The target is a ParA family protein from Picosynechococcus sp., possibly a single domain of it: KGGVGKSTTVANLGAALATQKRKVLVIDLDAKRTLSFSLATEGKQPTVIDWLDGSDQTLETSLHNLQAIAGSFEILNYPMTEVLMAKSLKGLMGYDVILFDCP

The starting design is a 79-residue minibinder: MSKKEKKKIKKEIKKLAKEVKKEIIKEAVEFVKKSLDKSSQKKRKASAIEALEDGDTLMIDKKSEKGKKLFSLMKKLAQ

Backbone model:
């Protein structure tokens, strides 16, 4: 296990913001799914692939104002572009802050 | 849109993304300062801030002025 990890810190940041009543969505874009393990969403759906394919569904976490989109190893071969990301973000209504954990 | 215009927009997006990230981190850090023991809080926060600022993260804030501008520019590239 490395030192203080970016993914754990992203999860803690999301939790802090959610406790301050921001409506927060965290999205795991890393094929290793480290953020998803930190949030206990590993293996659940919807995944980031579902989101990029047009899903607007999200996962609940243990915190009321914190929701997630789980990572997938399939992101390694997904043809992601800035255009697709912007289009997919338009479908995510009702969140004040969206945090991405990138590879 | 021309290559020159796209390059200018991408440069502004990178600048705004950095500023929005700092604003979001600042908001979260101010909350945590109220919740934790000062000595361990200071050391852990410095390490966590460095990990977020240096790491590959993207943060979108749909409520702040800079966050709204960032999102608008991202949508402009998507056209």

The site is an exposed strand flanked by helices. Binder residues 56 to 62 run along target D96 to C102, joined by backbone hydrogen bonds. On one side, binder helices 1 and 3 cover the target helix bearing T9, V10, L13 and L17. On the other, binder helix 4 meets target V83, L89 and K90. All structures and binding outcomes here are computed, not measured.

Each mutant is compared with the template, the best design up to that point, and every change is in the binder.

T57→V, K62→L and S72→N together improve predicted binding over the starting design. V57 keeps the threonine's contact with target K6 and adds V10, a suitable partner for a methyl group in place of a hydroxyl. L62 gives up the lysine's hydrogen bond to the target L92 backbone but stays paired with D96. Position 72 makes no lasting contact in either form. The credit cannot be divided, and all three changes enter the template.

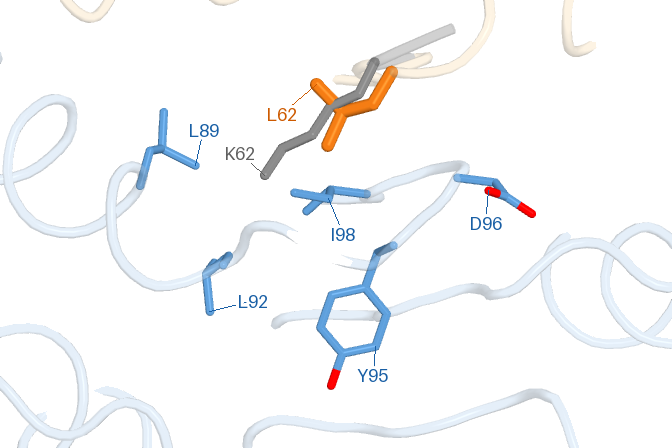
K62→L near target L92, D96 and I98, with the old side chain gray, the new one orange and target residues blue. Only one of the repeated predictions is pictured each time, with dashes for its possible hydrogen bonds; the text follows the consensus of the predictions, so the two can differ.

With L52→N and V57→Q, predicted binding is essentially unchanged. The leucine lies against target T9, V10 and L13, whereas the asparagine still touches T9 and L13 and hydrogen-bonds to T9 and the V10 backbone. Q57 keeps target V10 but loses K6, and the backbone bond from binder D56 to target C102 disappears. The new polar bonds may offset these losses. The template stays as it is.

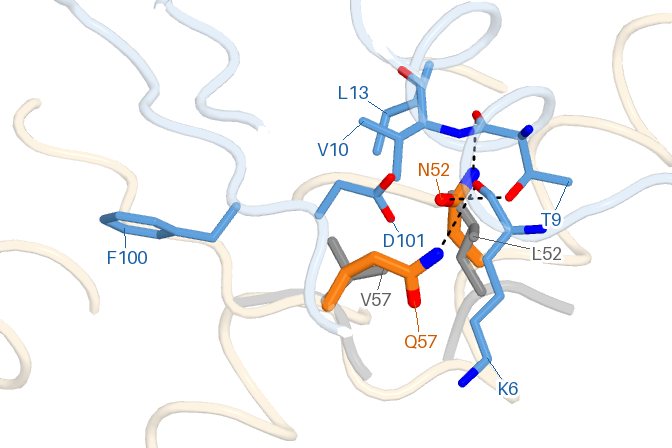
L52→N and V57→Q beside target K6, T9, V10 and L13.

The mutant carrying K10→R, I24→L and L58→H underperforms badly in silico. R10 preserves the salt bridge to target E82, L24 reaches target V97 as well as L17, and H58 stays paired with target F100 while also touching C102. These contacts do not explain the drop, though a polar imidazole may suit the F100 ring less well than leucine does.

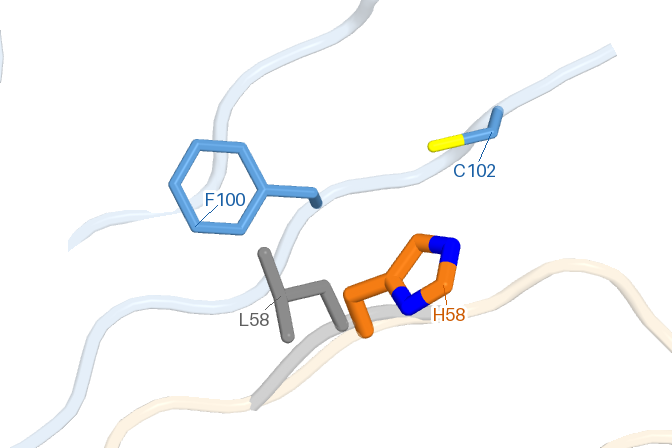
L58→H next to target F100 and C102.

Combining I60→R, K75→Q and A78→M greatly reduces predicted binding, and the binder can no longer be placed reliably. In the template, I60 pairs with target I98 and rests against L89 and F100, while K75 and A78 touch the neighboring target helix. A charge in the hydrophobic surroundings of position 60 is a plausible cause, but the other changes may contribute.

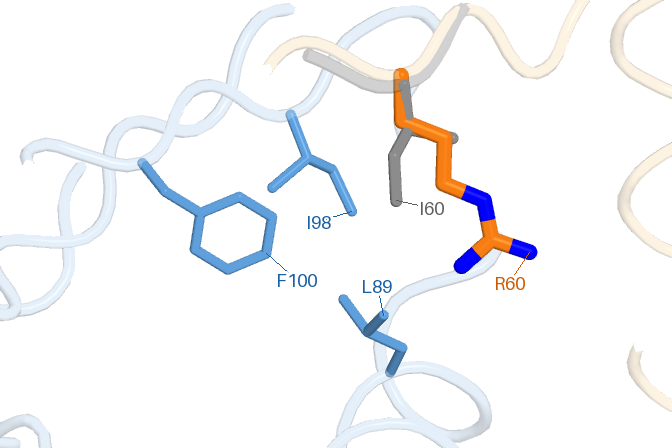
I60→R among target L89, I98 and F100.

For D56→G with M59→I, predicted binding is sharply reduced. Glycine keeps the backbone bond to target C102 but has no side chain to lay against it, and may loosen the loop leading into the binder's strand. M59 spans target L13 and L99, whereas the shorter, branched isoleucine reaches only L99.

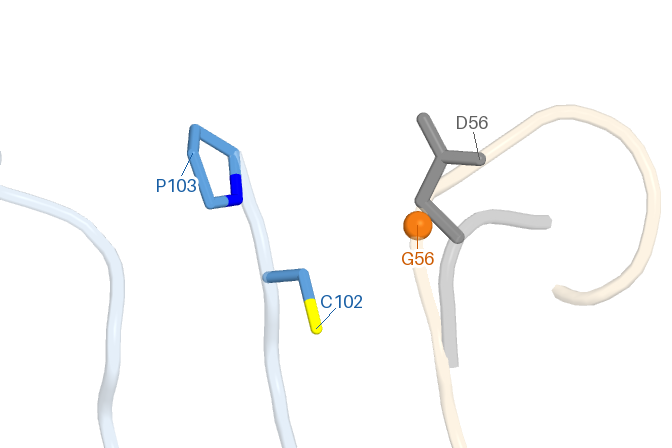
D56→G alongside target C102 and P103.

K10→T, F31→H and D56→F give a mutant that underperforms by a wide margin in silico. T10 cannot form the lysine's salt bridge and only grazes target E82. H31 keeps target Q20 but loses T19. F56 retains the C102 contacts and extends to target P103, yet that added nonpolar contact does not rescue the combination.

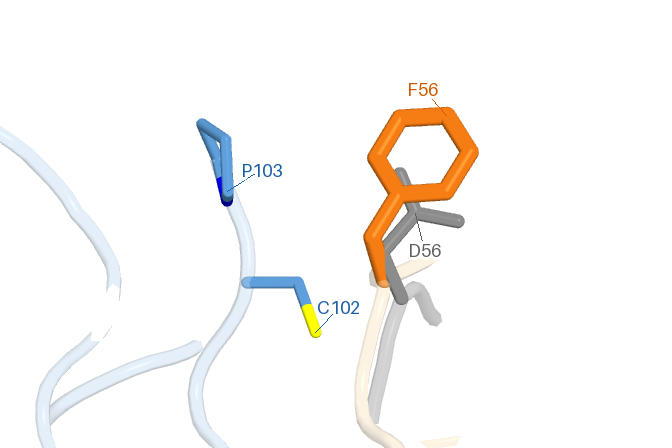
D56→F with target C102 and P103.

When E27→K accompanies F71→V, predicted binding is much reduced. Reversing the charge at position 27 removes the salt bridge to target R22 and probably introduces repulsion. The small V71 still touches target M93 but falls short of L89, which the phenyl ring reaches. Both flanks of the site lose contacts, so either change could be responsible.

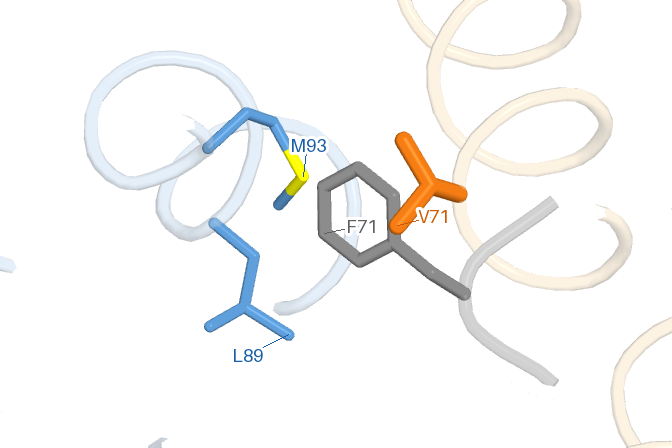
F71→V facing target L89 and M93.

The mutant with K43→L and K75→L outperforms the template in silico. K43 has no stable partner on the target, but L43 brings binder helix 2 onto target L13. Position 75 shifts from target K90, where lysine lies against a like charge, to the hydrophobic L89. Elsewhere, binder I24 regains target L13, binder A78 meets target M85, and binder K6 forms a salt bridge with target E82. Better burial of the target's leucines likely helps, though neither change is tested alone. Both join the template.

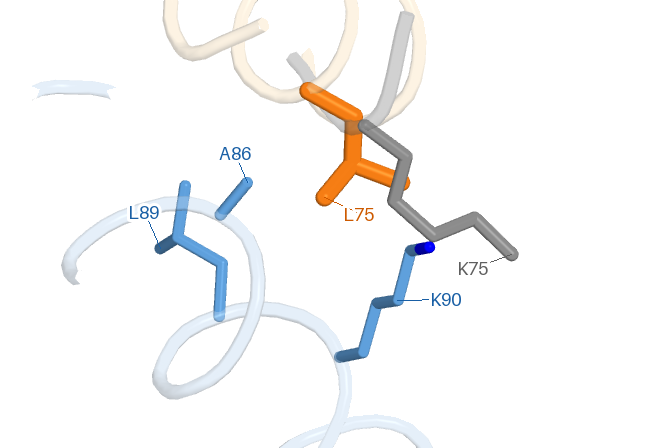
K75→L near target A86, L89 and K90.

F31→Y, S39→Q and D56→G reduce predicted binding relative to this new template. Y31 touches target T19 and Q20 just as phenylalanine does, and Q39 only brushes target N12. G56 again loses side-chain contact with target C102. Farther away, binder K6, L62 and L75 part from target E82, I98 and L89, respectively, so the cost may be spread across the interface.

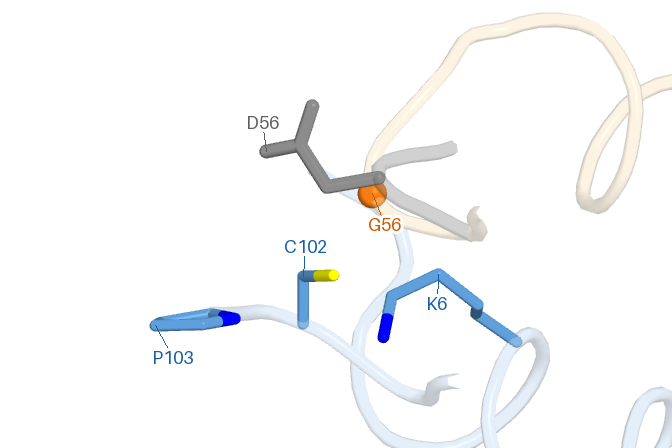
D56→G in the vicinity of target K6, C102 and P103.

With K26→S, E50→I and K63→Q, predicted binding is greatly reduced, and no dependable model of the complex emerges. Of the original residues, only K63 steadily engages the target, through a salt bridge to D96 that neutral glutamine cannot make. K26 and E50 could matter indirectly, by supporting the binder's own helices.

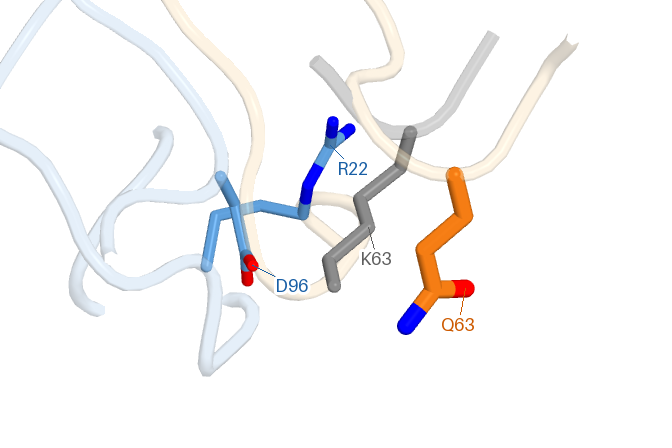
K63→Q laid onto the template's pose, near target R22 and D96.

Pairing V57→L with L62→R yields a mutant that underperforms in silico. L57 keeps target K6 and V10 and adds D101. R62 stays paired with target D96 and gains a hydrogen bond to the M93 backbone, but loses the leucine's contact with I98. Like the starting lysine, arginine may be less suited than leucine to this partly nonpolar spot, although neither comparison isolates the position.

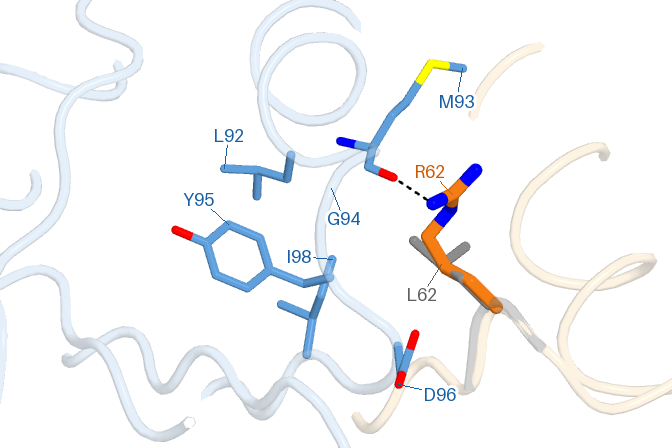
L62→R beside target M93, D96 and I98.

V32→L, L58→Q and M74→F leave predicted binding reduced. L32 makes a new contact with target A16, and Q58 remains paired with and against target F100, though with a more polar side chain. M74 rests on target L89, whereas the rigid F74 merely skims A86. Binder L75 also leaves L89 as binder I60 picks it up, suggesting that helix 4 sits less snugly.

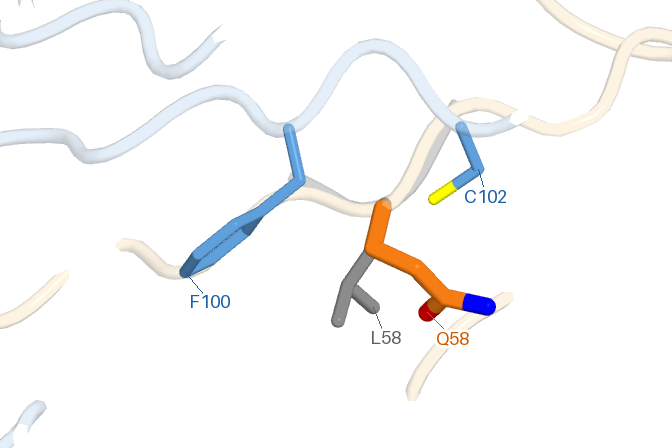
L58→Q with target F100 and C102.

The combination of I60→F, K63→H and A78→K underperforms severely in silico. F60 preserves the strand pairing and adds target L89, but binder M74 and L75 both lose that residue, perhaps crowded out by the ring. H63 touches target D96 without the salt bridge. K78 lies against target V83 but forfeits the alanine's backbone bond to it, along with contacts to M85 and A86.

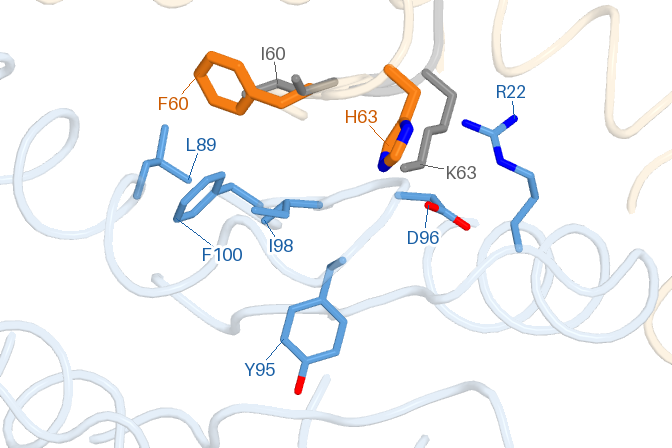
I60→F and K63→H amid target L89, D96, I98 and F100.

After L52→F, D56→W and M59→Y, predicted binding is strongly reduced. Leucine at 52 fits against target T9, V10 and L13, while phenylalanine hardly reaches T9. Y59 keeps target L99 but trades L13 for V97, and W56 gains no partner beyond target C102. Binder I24 also loses target L17. The rings seem too bulky to let the binder settle on this target helix.

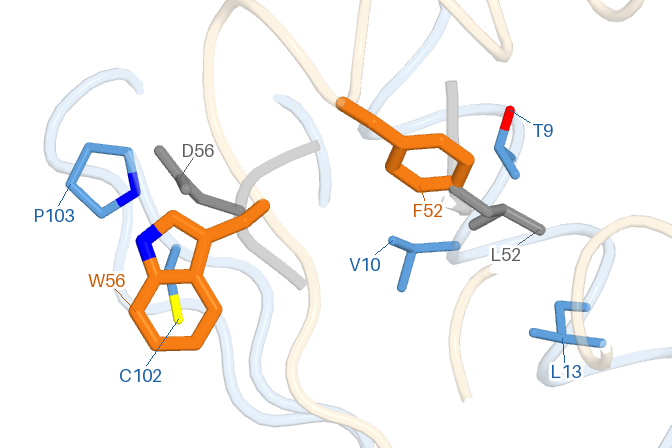
D56→W and L52→F with target T9, V10, L13, C102 and P103.

A mutant bearing K10→R and D56→G underperforms in silico. K10 has no regular contact in this template, and R10 forms a salt bridge to target E82, but binder K6 loses its own, so one bridge simply replaces another. G56 keeps only the backbone bond to target C102, and binder L62 and L75 lose target I98 and L89. Every mutant with G56 underperforms, which casts suspicion on the glycine without isolating it.

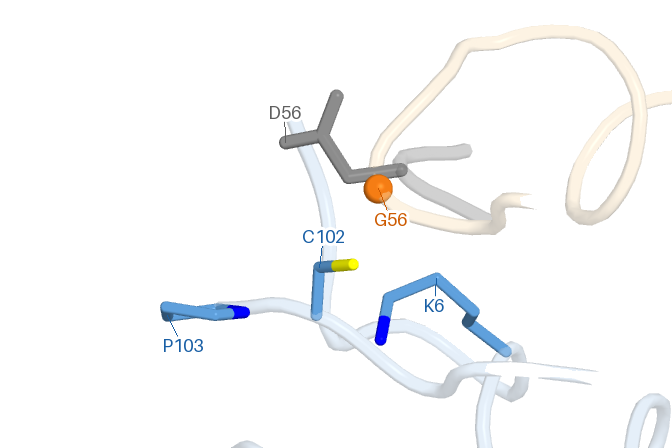
D56→G shown with target K6, C102 and P103.

E50→I and K63→Q greatly reduce predicted binding, leaving the binder's placement uncertain. K26 is intact here, so the earlier K26→S is not needed for such a drop. Loss of the salt bridge to target D96 is the most direct explanation and agrees with the H63 mutant. Still, E50 has no steady target contact, and isoleucine there might instead disturb binder helix 3.

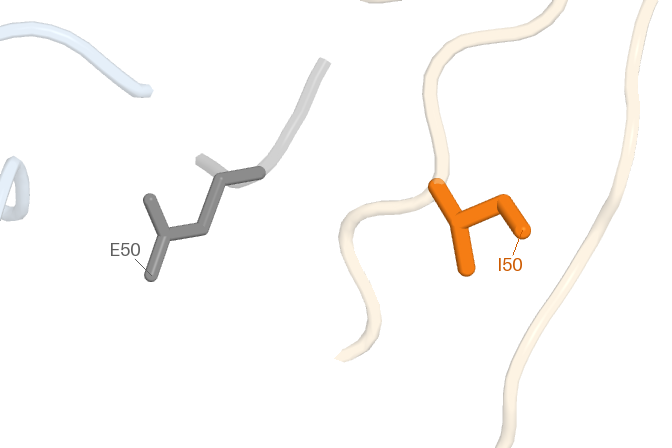
E50→I laid onto the template's pose, with no target residue close enough to draw.

The best design carries K43→L, T57→V, K62→L, S72→N and K75→L, and far outperforms the start in silico: MSKKEKKKIKKEIKKLAKEVKKEIIKEAVEFVKKSLDKSSQKLRKASAIEALEDGDVLMIDLKSEKGKKLFNLMLKLAQ

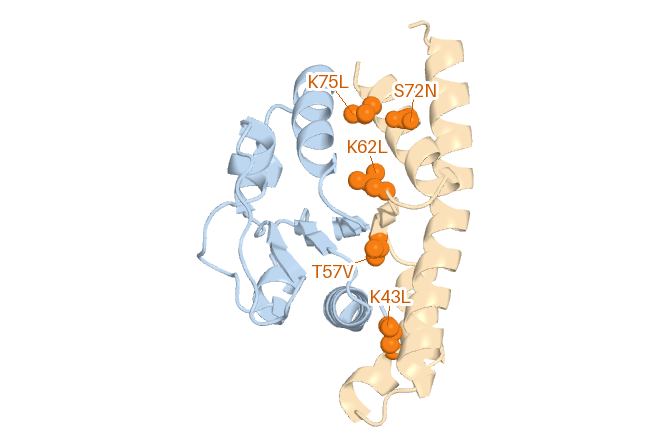
The final complex, with the target pale blue, the binder pale orange and side chains that differ from the start as orange spheres.

The predictions favor a binder that extends the target's sheet, with the backbones of binder positions 56, 58, 60 and 62 bonded to target C102, F100, I98 and D96. They favor aspartate at 56 and nonpolar, nonaromatic side chains at V57, L58, M59, I60 and L62. On one flank, binder I24, L43, L52 and M59 surround target L13, and binder F31 covers target T19 and Q20. Asparagine is tolerated at 52, at least alongside Q57. On the other flank, binder F71, M74 and L75 enclose target L89, with a small residue at binder position 78. Complementary charges complete the site: binder E27 and D61 with target R22, binder K63 with target D96, and binder K6 with target E82.

Because the changes come in groups, the cautions are inferences. In the binder, the predictions disfavor glycine or aromatics at 56, polar residues at 58, positive charge at 27, 60 or 62, and loss of the charge at 63. They also disfavor rings at 52, 59, 60 and 74, shorter side chains at 59 and 71, and long ones at 78.